# Reading a minibinder's interface with ribosomal protein bL21

A lysine on one of the target's strands offers a binder both a charged tip and a backbone to hydrogen-bond with. The target is bacterial large ribosomal subunit protein bL21, and the design is an 87-residue helical minibinder. All structures here are computed, so every effect on binding is a prediction rather than a measurement.

Target sequence: MYIVFEKDGFQYVADKGDVLKLQKIDVPEGEKIIIDKVLLLKDNDNVEIGKPYIEGVKLEAEVVEHGHDPTIIVYKYKRRKNYRRKKGHRQLYTRVKITNVLREE

Starting binder: GEEEEEVERELREVFRGMSRRTLYKIIELLSEYEGMSLETALIKIAQKTDEKEYAIPIANLINVARIGESFTAREAIELIREFLRSQ

This is the structural model for those sequences.
Amino acid sequence: MYIVFEKDGFQYVADKGDVLKLQKIDVPEGEKIIIDKVLLLKDNDNVEIGKPYIEGVKLEAEVVEHGHDPTIIVYKYKRRKNYRRKKGHRQLYTRVKITNVLREE
Amino acid sequence: GEEEEEVERELREVFRGMSRRTLYKIIELLSEYEGMSLETALIKIAQKTDEKEYAIPIANLINVARIGESFTAREAIELIREFLRSQ
Repeated sequence: MYIVFEKDGFQYVADKGDVLKLQKIDVPEGEKIIIDKVLLLKDNDNVEIGKPYIEGVKLEAEVVEHGHDPTIIVYKYKRRKNYRRKKGHRQLYTRVKITNVLREE
Repeated sequence: GEEEEEVERELREVFRGMSRRTLYKIIELLSEYEGMSLETALIKIAQKTDEKEYAIPIANLINVARIGESFTAREAIELIREFLRSQ
């Protein structure tokens, strides 16, 4: 089963039980969040598609950690000056685990 | 008509968020369903593919395709090719 969802203007895809990085969320580690903008749910051949969000479907996720990534520079052939050494640039993230798909009705 | 122009405009906005590789893949996937409406083709693609890499683009395209029920997969392929040429 995979899920397409939106959080804070960003879109993500994950399996139930996956741990993934989201844009930073101001919720303490170990606490739960609710994701209420689910665009698509696929379970084998069964696909639910929202208009744009599936009504009555939400995700429960647990905040695993907060952190920041070092800048990753993609190096292209024969161009050295622009790809290395991106100092001081940080991307803040919140790592969450998708624990449940919640259905209302 | 006005509905088709809105669909084309919204599709171009979605294409702008995609890499060239993703756009070429979408063309490949749609090519099996050229005679179908774009929405129907995209839903069939979503049902048959397990590749999560394209799940977000497909979901966004389906939502735009609903604006114009008569817009076809063939027309979408042509529009993607025009977009790729203009980039």

That lysine is target K42, which meets the end of binder helix 3 and the following loop. Binder helix 4 lies across target Y2, Q11, Y12, V13, L40, I49 and P52. Mutations always refer to the binder, and each variant is compared with the parent, the best design so far.

## Helices 1 and 2 and the loop near target K42

Problem: What does Y24R do in helix 2?

Solution: It ties with the parent in silico and is not kept. Neither tyrosine nor arginine holds a steady target contact, so the added charge has no evident partner.

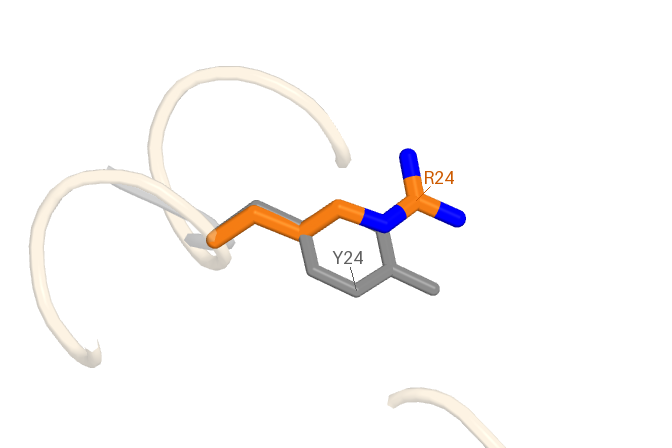
Y24R, with no target residue near enough to draw; close-ups show old side chains in gray, new ones in orange and target residues in blue. The close-ups each come from a single predicted structure, whose polar contacts are dashed; the text counts only contacts that most of the models share.

Problem: How does R12L, in helix 1, compare?

Solution: Performance in silico is about the same, and the parent stays. Charged or hydrophobic, this side chain makes no lasting contact with the target.

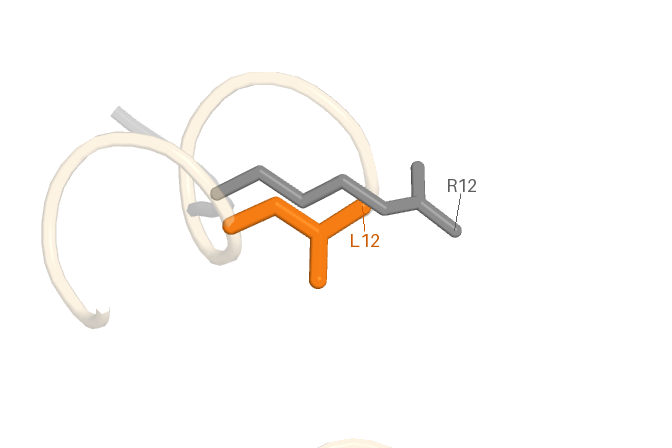
R12L, with no target residue in drawing range.

Problem: What follows from T49V, in the loop after helix 3?

Solution: The variant outperforms in silico and becomes the parent. T49 hydrogen-bonds to target K42 through the backbone, whereas V49 only grazes Y2 and K42. The contacts do not explain the gain, though swapping a hydroxyl for a methyl may suit the loop.

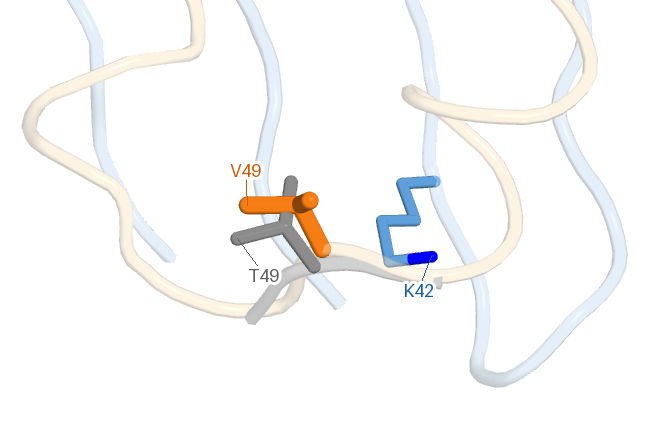
T49V beside target K42.

## Helices 3 and 4 across the target's strands

Problem: How does I56V fare in helix 4?

Solution: It underperforms in silico and is dropped. I56 rests against target Q11, Y12 and V13. Valine, a carbon shorter, loses V13, and binder N60 loses its hydrogen bond to Q11. Isoleucine's extra reach probably helps seat the helix.

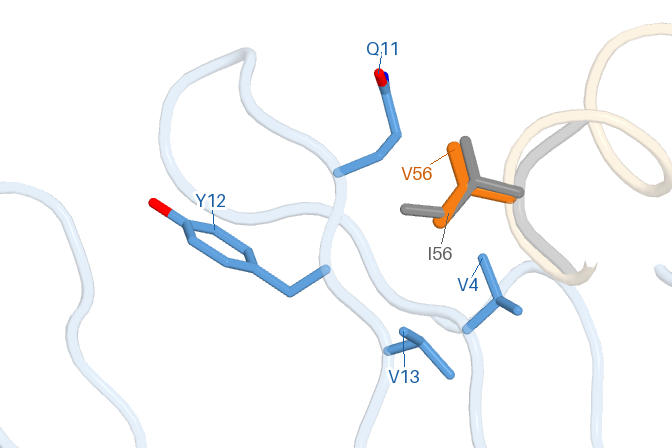
I56V with target V4, Q11, Y12 and V13.

Problem: What happens with R66Q, further along helix 4?

Solution: This variant outperforms the parent in silico and replaces it. Arginine hydrogen-bonds to the backbone of target G50 and leans on K51; glutamine keeps only the K51 contact in this model. Binder A59 gains target V4, while binder K52 stops nestling against D15. Removing a positive charge beside a lysine may ease repulsion.

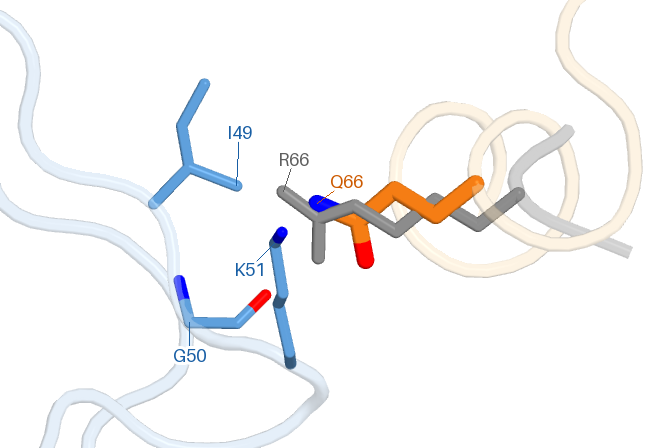
R66Q with target I49, G50 and K51.

Problem: What is the effect of A46N in helix 3?

Solution: In silico it underperforms by a wide margin and is discarded. A46 makes a backbone hydrogen bond to target K42 and sits against V47. With asparagine, the binder cannot be placed reliably, so the new contacts are unknown. A larger side chain plausibly obstructs this close approach.

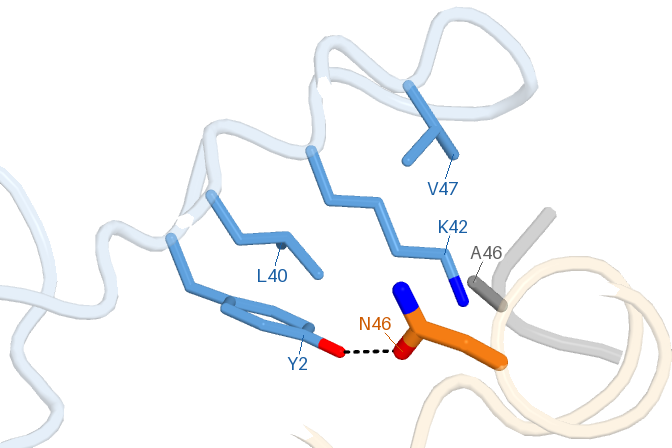
A46N with target Y2, L40, K42 and V47.

Problem: How does A46I/D50G/I56V, spanning helix 3, the loop and helix 4, perform?

Solution: The combination underperforms heavily in silico, leaving the parent in place. I46 touches target K42 and V47 but lacks alanine's backbone bond. G50 cannot form aspartate's salt bridge to K42, and V56 again misses V13. Binder Q47 also lets go of K42 and V47, and A55 of V13. The grip around K42 unravels, but no single mutation can take the blame.

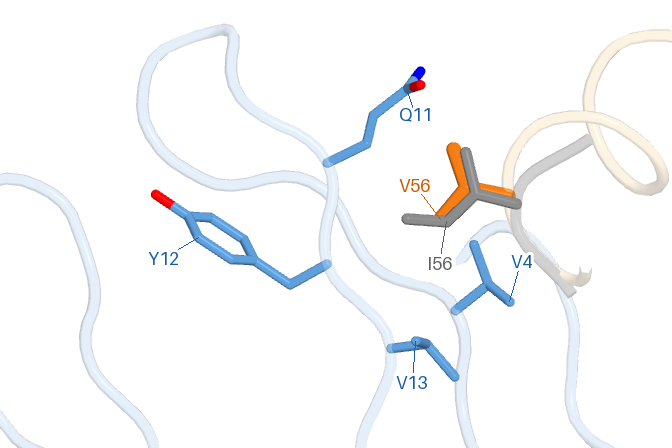
I56V, from the combined variant, with target V4, Q11, Y12 and V13.

Problem: What does N63W do in helix 4?

Solution: Tryptophan badly underperforms asparagine in silico and is not kept. Both lie against target P52, so the contacts leave the drop unexplained. The large indole ring may fit poorly beside this target loop.

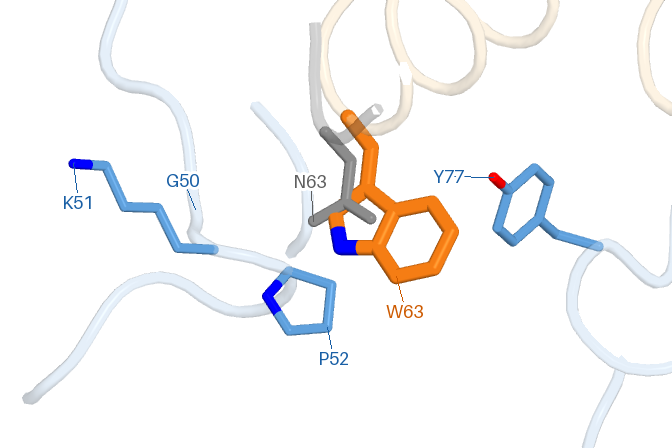
N63W with target G50, K51, P52 and Y77.

## The helical bundle and the K42 region

Problem: What comes of G17F/I26F/E39K, in helices 1, 2 and 3 respectively?

Solution: Together they outperform in silico, and all three pass into the new parent. None of these positions steadily touches the target, before or after. The phenylalanines might firm up the binder's fold, or the charge reversal might help, but neither the cause nor each mutation's share is established.

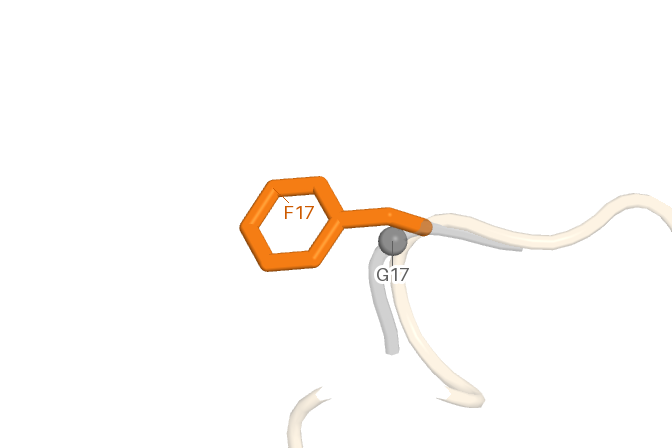
G17F, from the combined variant, with no target residue near enough to draw.

Problem: How does E51M fare in the loop before helix 4?

Solution: It underperforms in silico, so E51 stays. Either side chain only brushes target Y2. Elsewhere, binder V49 gains a backbone bond to K42, binder K52 reaches A14 and Q66 touches K51, but D50 loses its salt bridge to K42. That loss may outweigh the gains.

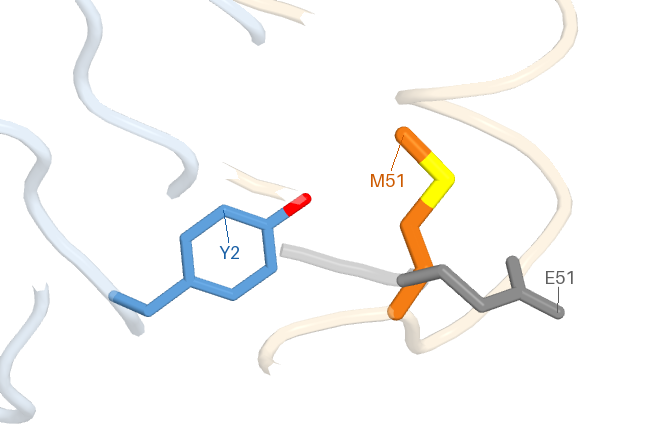
E51M beside target Y2.

Problem: What about A46R in helix 3?

Solution: The variant underperforms severely in silico and is set aside. Alanine's contacts with target K42 and V47 give way to a complex with no dependable arrangement. Asparagine, arginine and isoleucine (the last with other mutations) all fare poorly here, suggesting that space is tight.

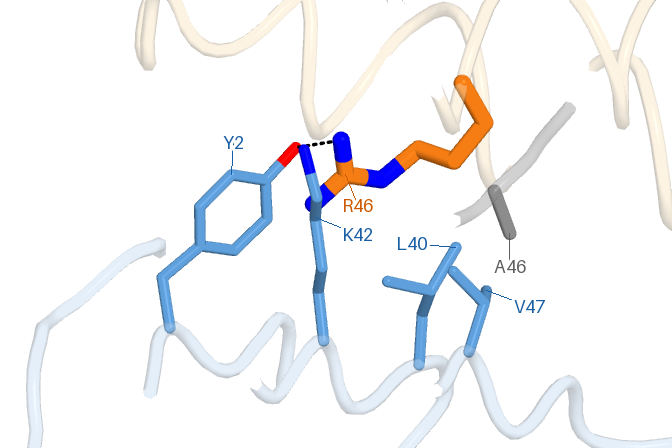
A46R with target Y2, L40, K42 and V47.

## Helix 5 and the main binding face

Problem: Does E75Q, in helix 5, change the outcome?

Solution: It runs level with the parent in silico and is not adopted. Neither the acid nor its neutral amide engages the target steadily.

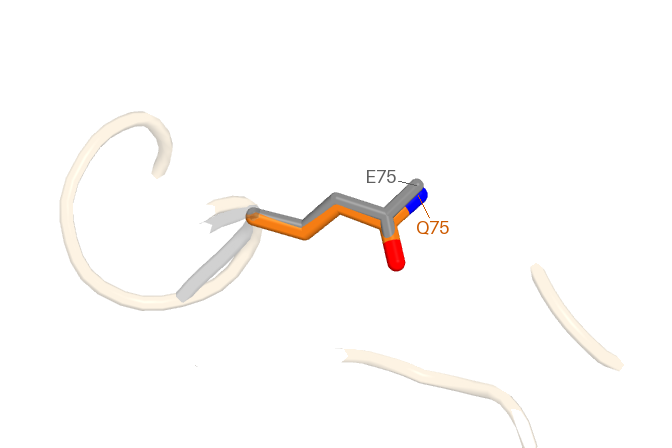
E75Q, with the old binder overlaid on the new pose and no target residue in range.

Problem: How does I56D/I58L/A59Y perform in helix 4?

Solution: It underperforms sharply in silico and is dropped. D56 keeps target V13, hydrogen-bonds to Q11 and forms a salt bridge with K76, but loses Y12. L58 gives up a faint touch on L40 while still skimming Y2, and Y59 trades V4 for L39 while keeping L40. Binder N63 leaves P52, binder K39 nears the like-charged target K51, and Q66 loses a G50 backbone bond present in the current parent. Charge and bulk on this largely hydrophobic face probably shift the helix, though the mutations' effects cannot be separated.

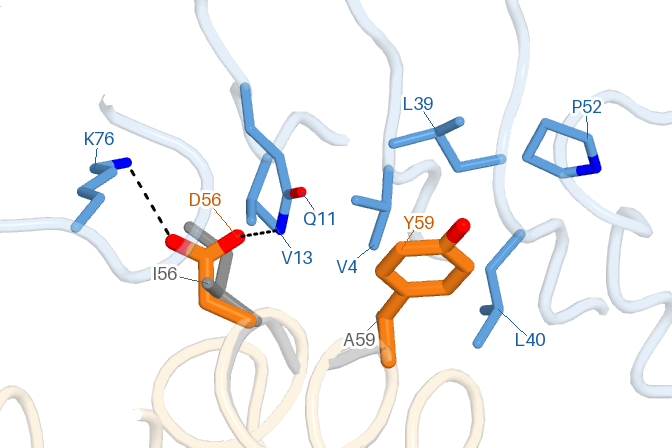
A59Y and I56D, with the old binder overlaid on the new pose, among target V4, Q11, V13, L39, L40, P52 and K76.

Problem: What does G68D do in the loop after helix 4?

Solution: The variant roughly matches the parent in silico, and G68 remains. Neither residue has a steady target partner. Binder Q66 picks up contact with target K51, without evident benefit.

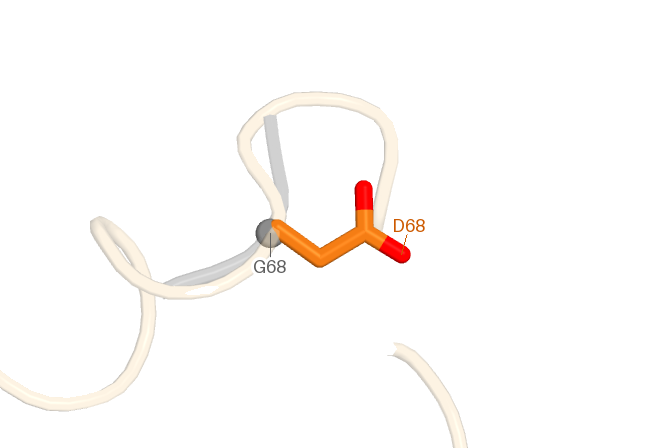
G68D, with the old binder overlaid on the new pose and no target residue nearby.

Problem: What results from Q47L/A59L/I62F, across helices 3 and 4?

Solution: In silico the set underperforms by a long way and is not kept. L47 retains the backbone bond to target K42 and the V47 contact, adding N46. F62 still meets I49, and V49 gains a backbone bond to K42. However, L59 exchanges V4 and L40 for L39, binder I43 loses I49, and I56 loses Q11 and Y12. The combined bulk may pry the helices from their seat.

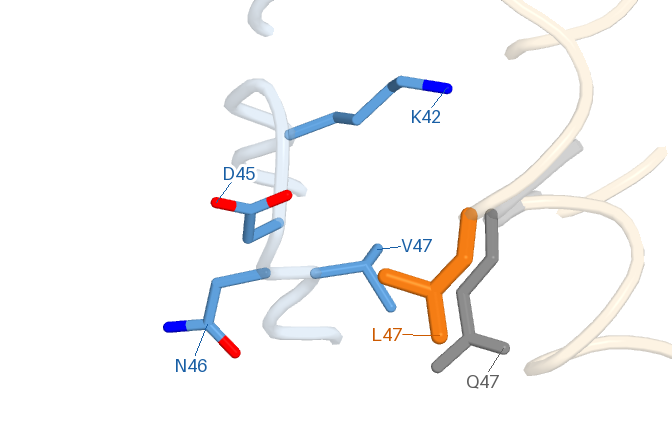
Q47L, from the combined variant, with target K42, D45, N46 and V47.

Problem: How does D50N/A55S/Q66M, in the loop and helix 4, compare?

Solution: It underperforms in silico, and the parent stands. N50 reduces the salt bridge with target K42 to a hydrogen bond. S55 keeps alanine's contacts but brings a hydroxyl to Y2 and V13. M66 lies against K51, and its side chain cannot donate glutamine's hydrogen bond to G50. Any of these could contribute.

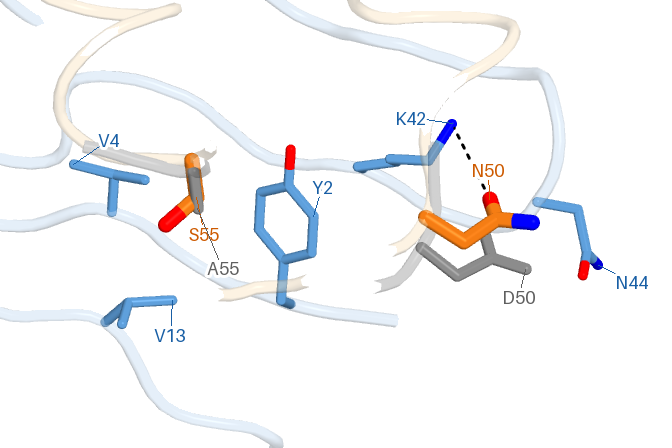
A55S and D50N with target Y2, V4, V13, K42 and N44.

## The whole interface

The best design carries G17F/I26F/E39K/T49V/R66Q. It far outperforms the starting binder in silico, and its interface is predicted with confidence.

Final binder: GEEEEEVERELREVFRFMSRRTLYKFIELLSEYEGMSLKTALIKIAQKVDEKEYAIPIANLINVAQIGESFTAREAIELIREFLRSQ

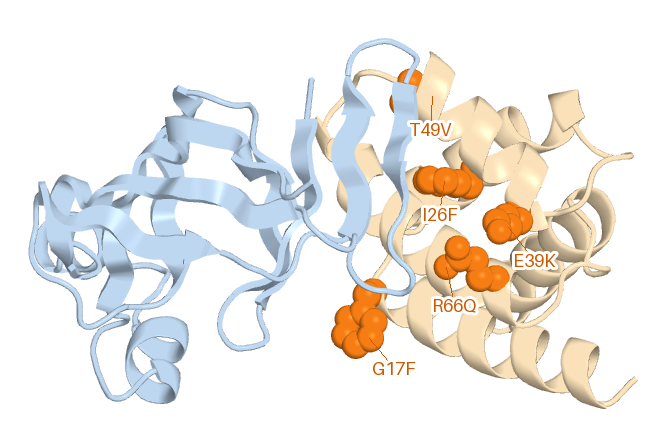
The final complex, with the target pale blue, the binder pale orange and side chains that differ from the start as orange spheres.

Around target K42, the predictions favor a small alanine at binder position 46, backbone hydrogen bonds from A46 and Q47, and an acidic D50 for the salt bridge. Valine is preferred to threonine at 49.

Along the strands, they favor close hydrophobic contact: I56 over target Q11, Y12 and V13, small A55 against Y2 and V13, and small A59 against V4 and L40. Binder I43 and I62 cover target I49, binder K52 pairs with D15 and D18, and N60 hydrogen-bonds to Q11, although none of these four is tested alone. Beside target G50 to P52, the models prefer compact N63 and neutral, polar Q66.

The predictions argue against enlarging positions 46 or 63, shortening I56, or putting methionine at 51. More tentatively, since the evidence comes from combinations or indirect effects, they disfavor bulk at 59 and losing the D50 salt bridge.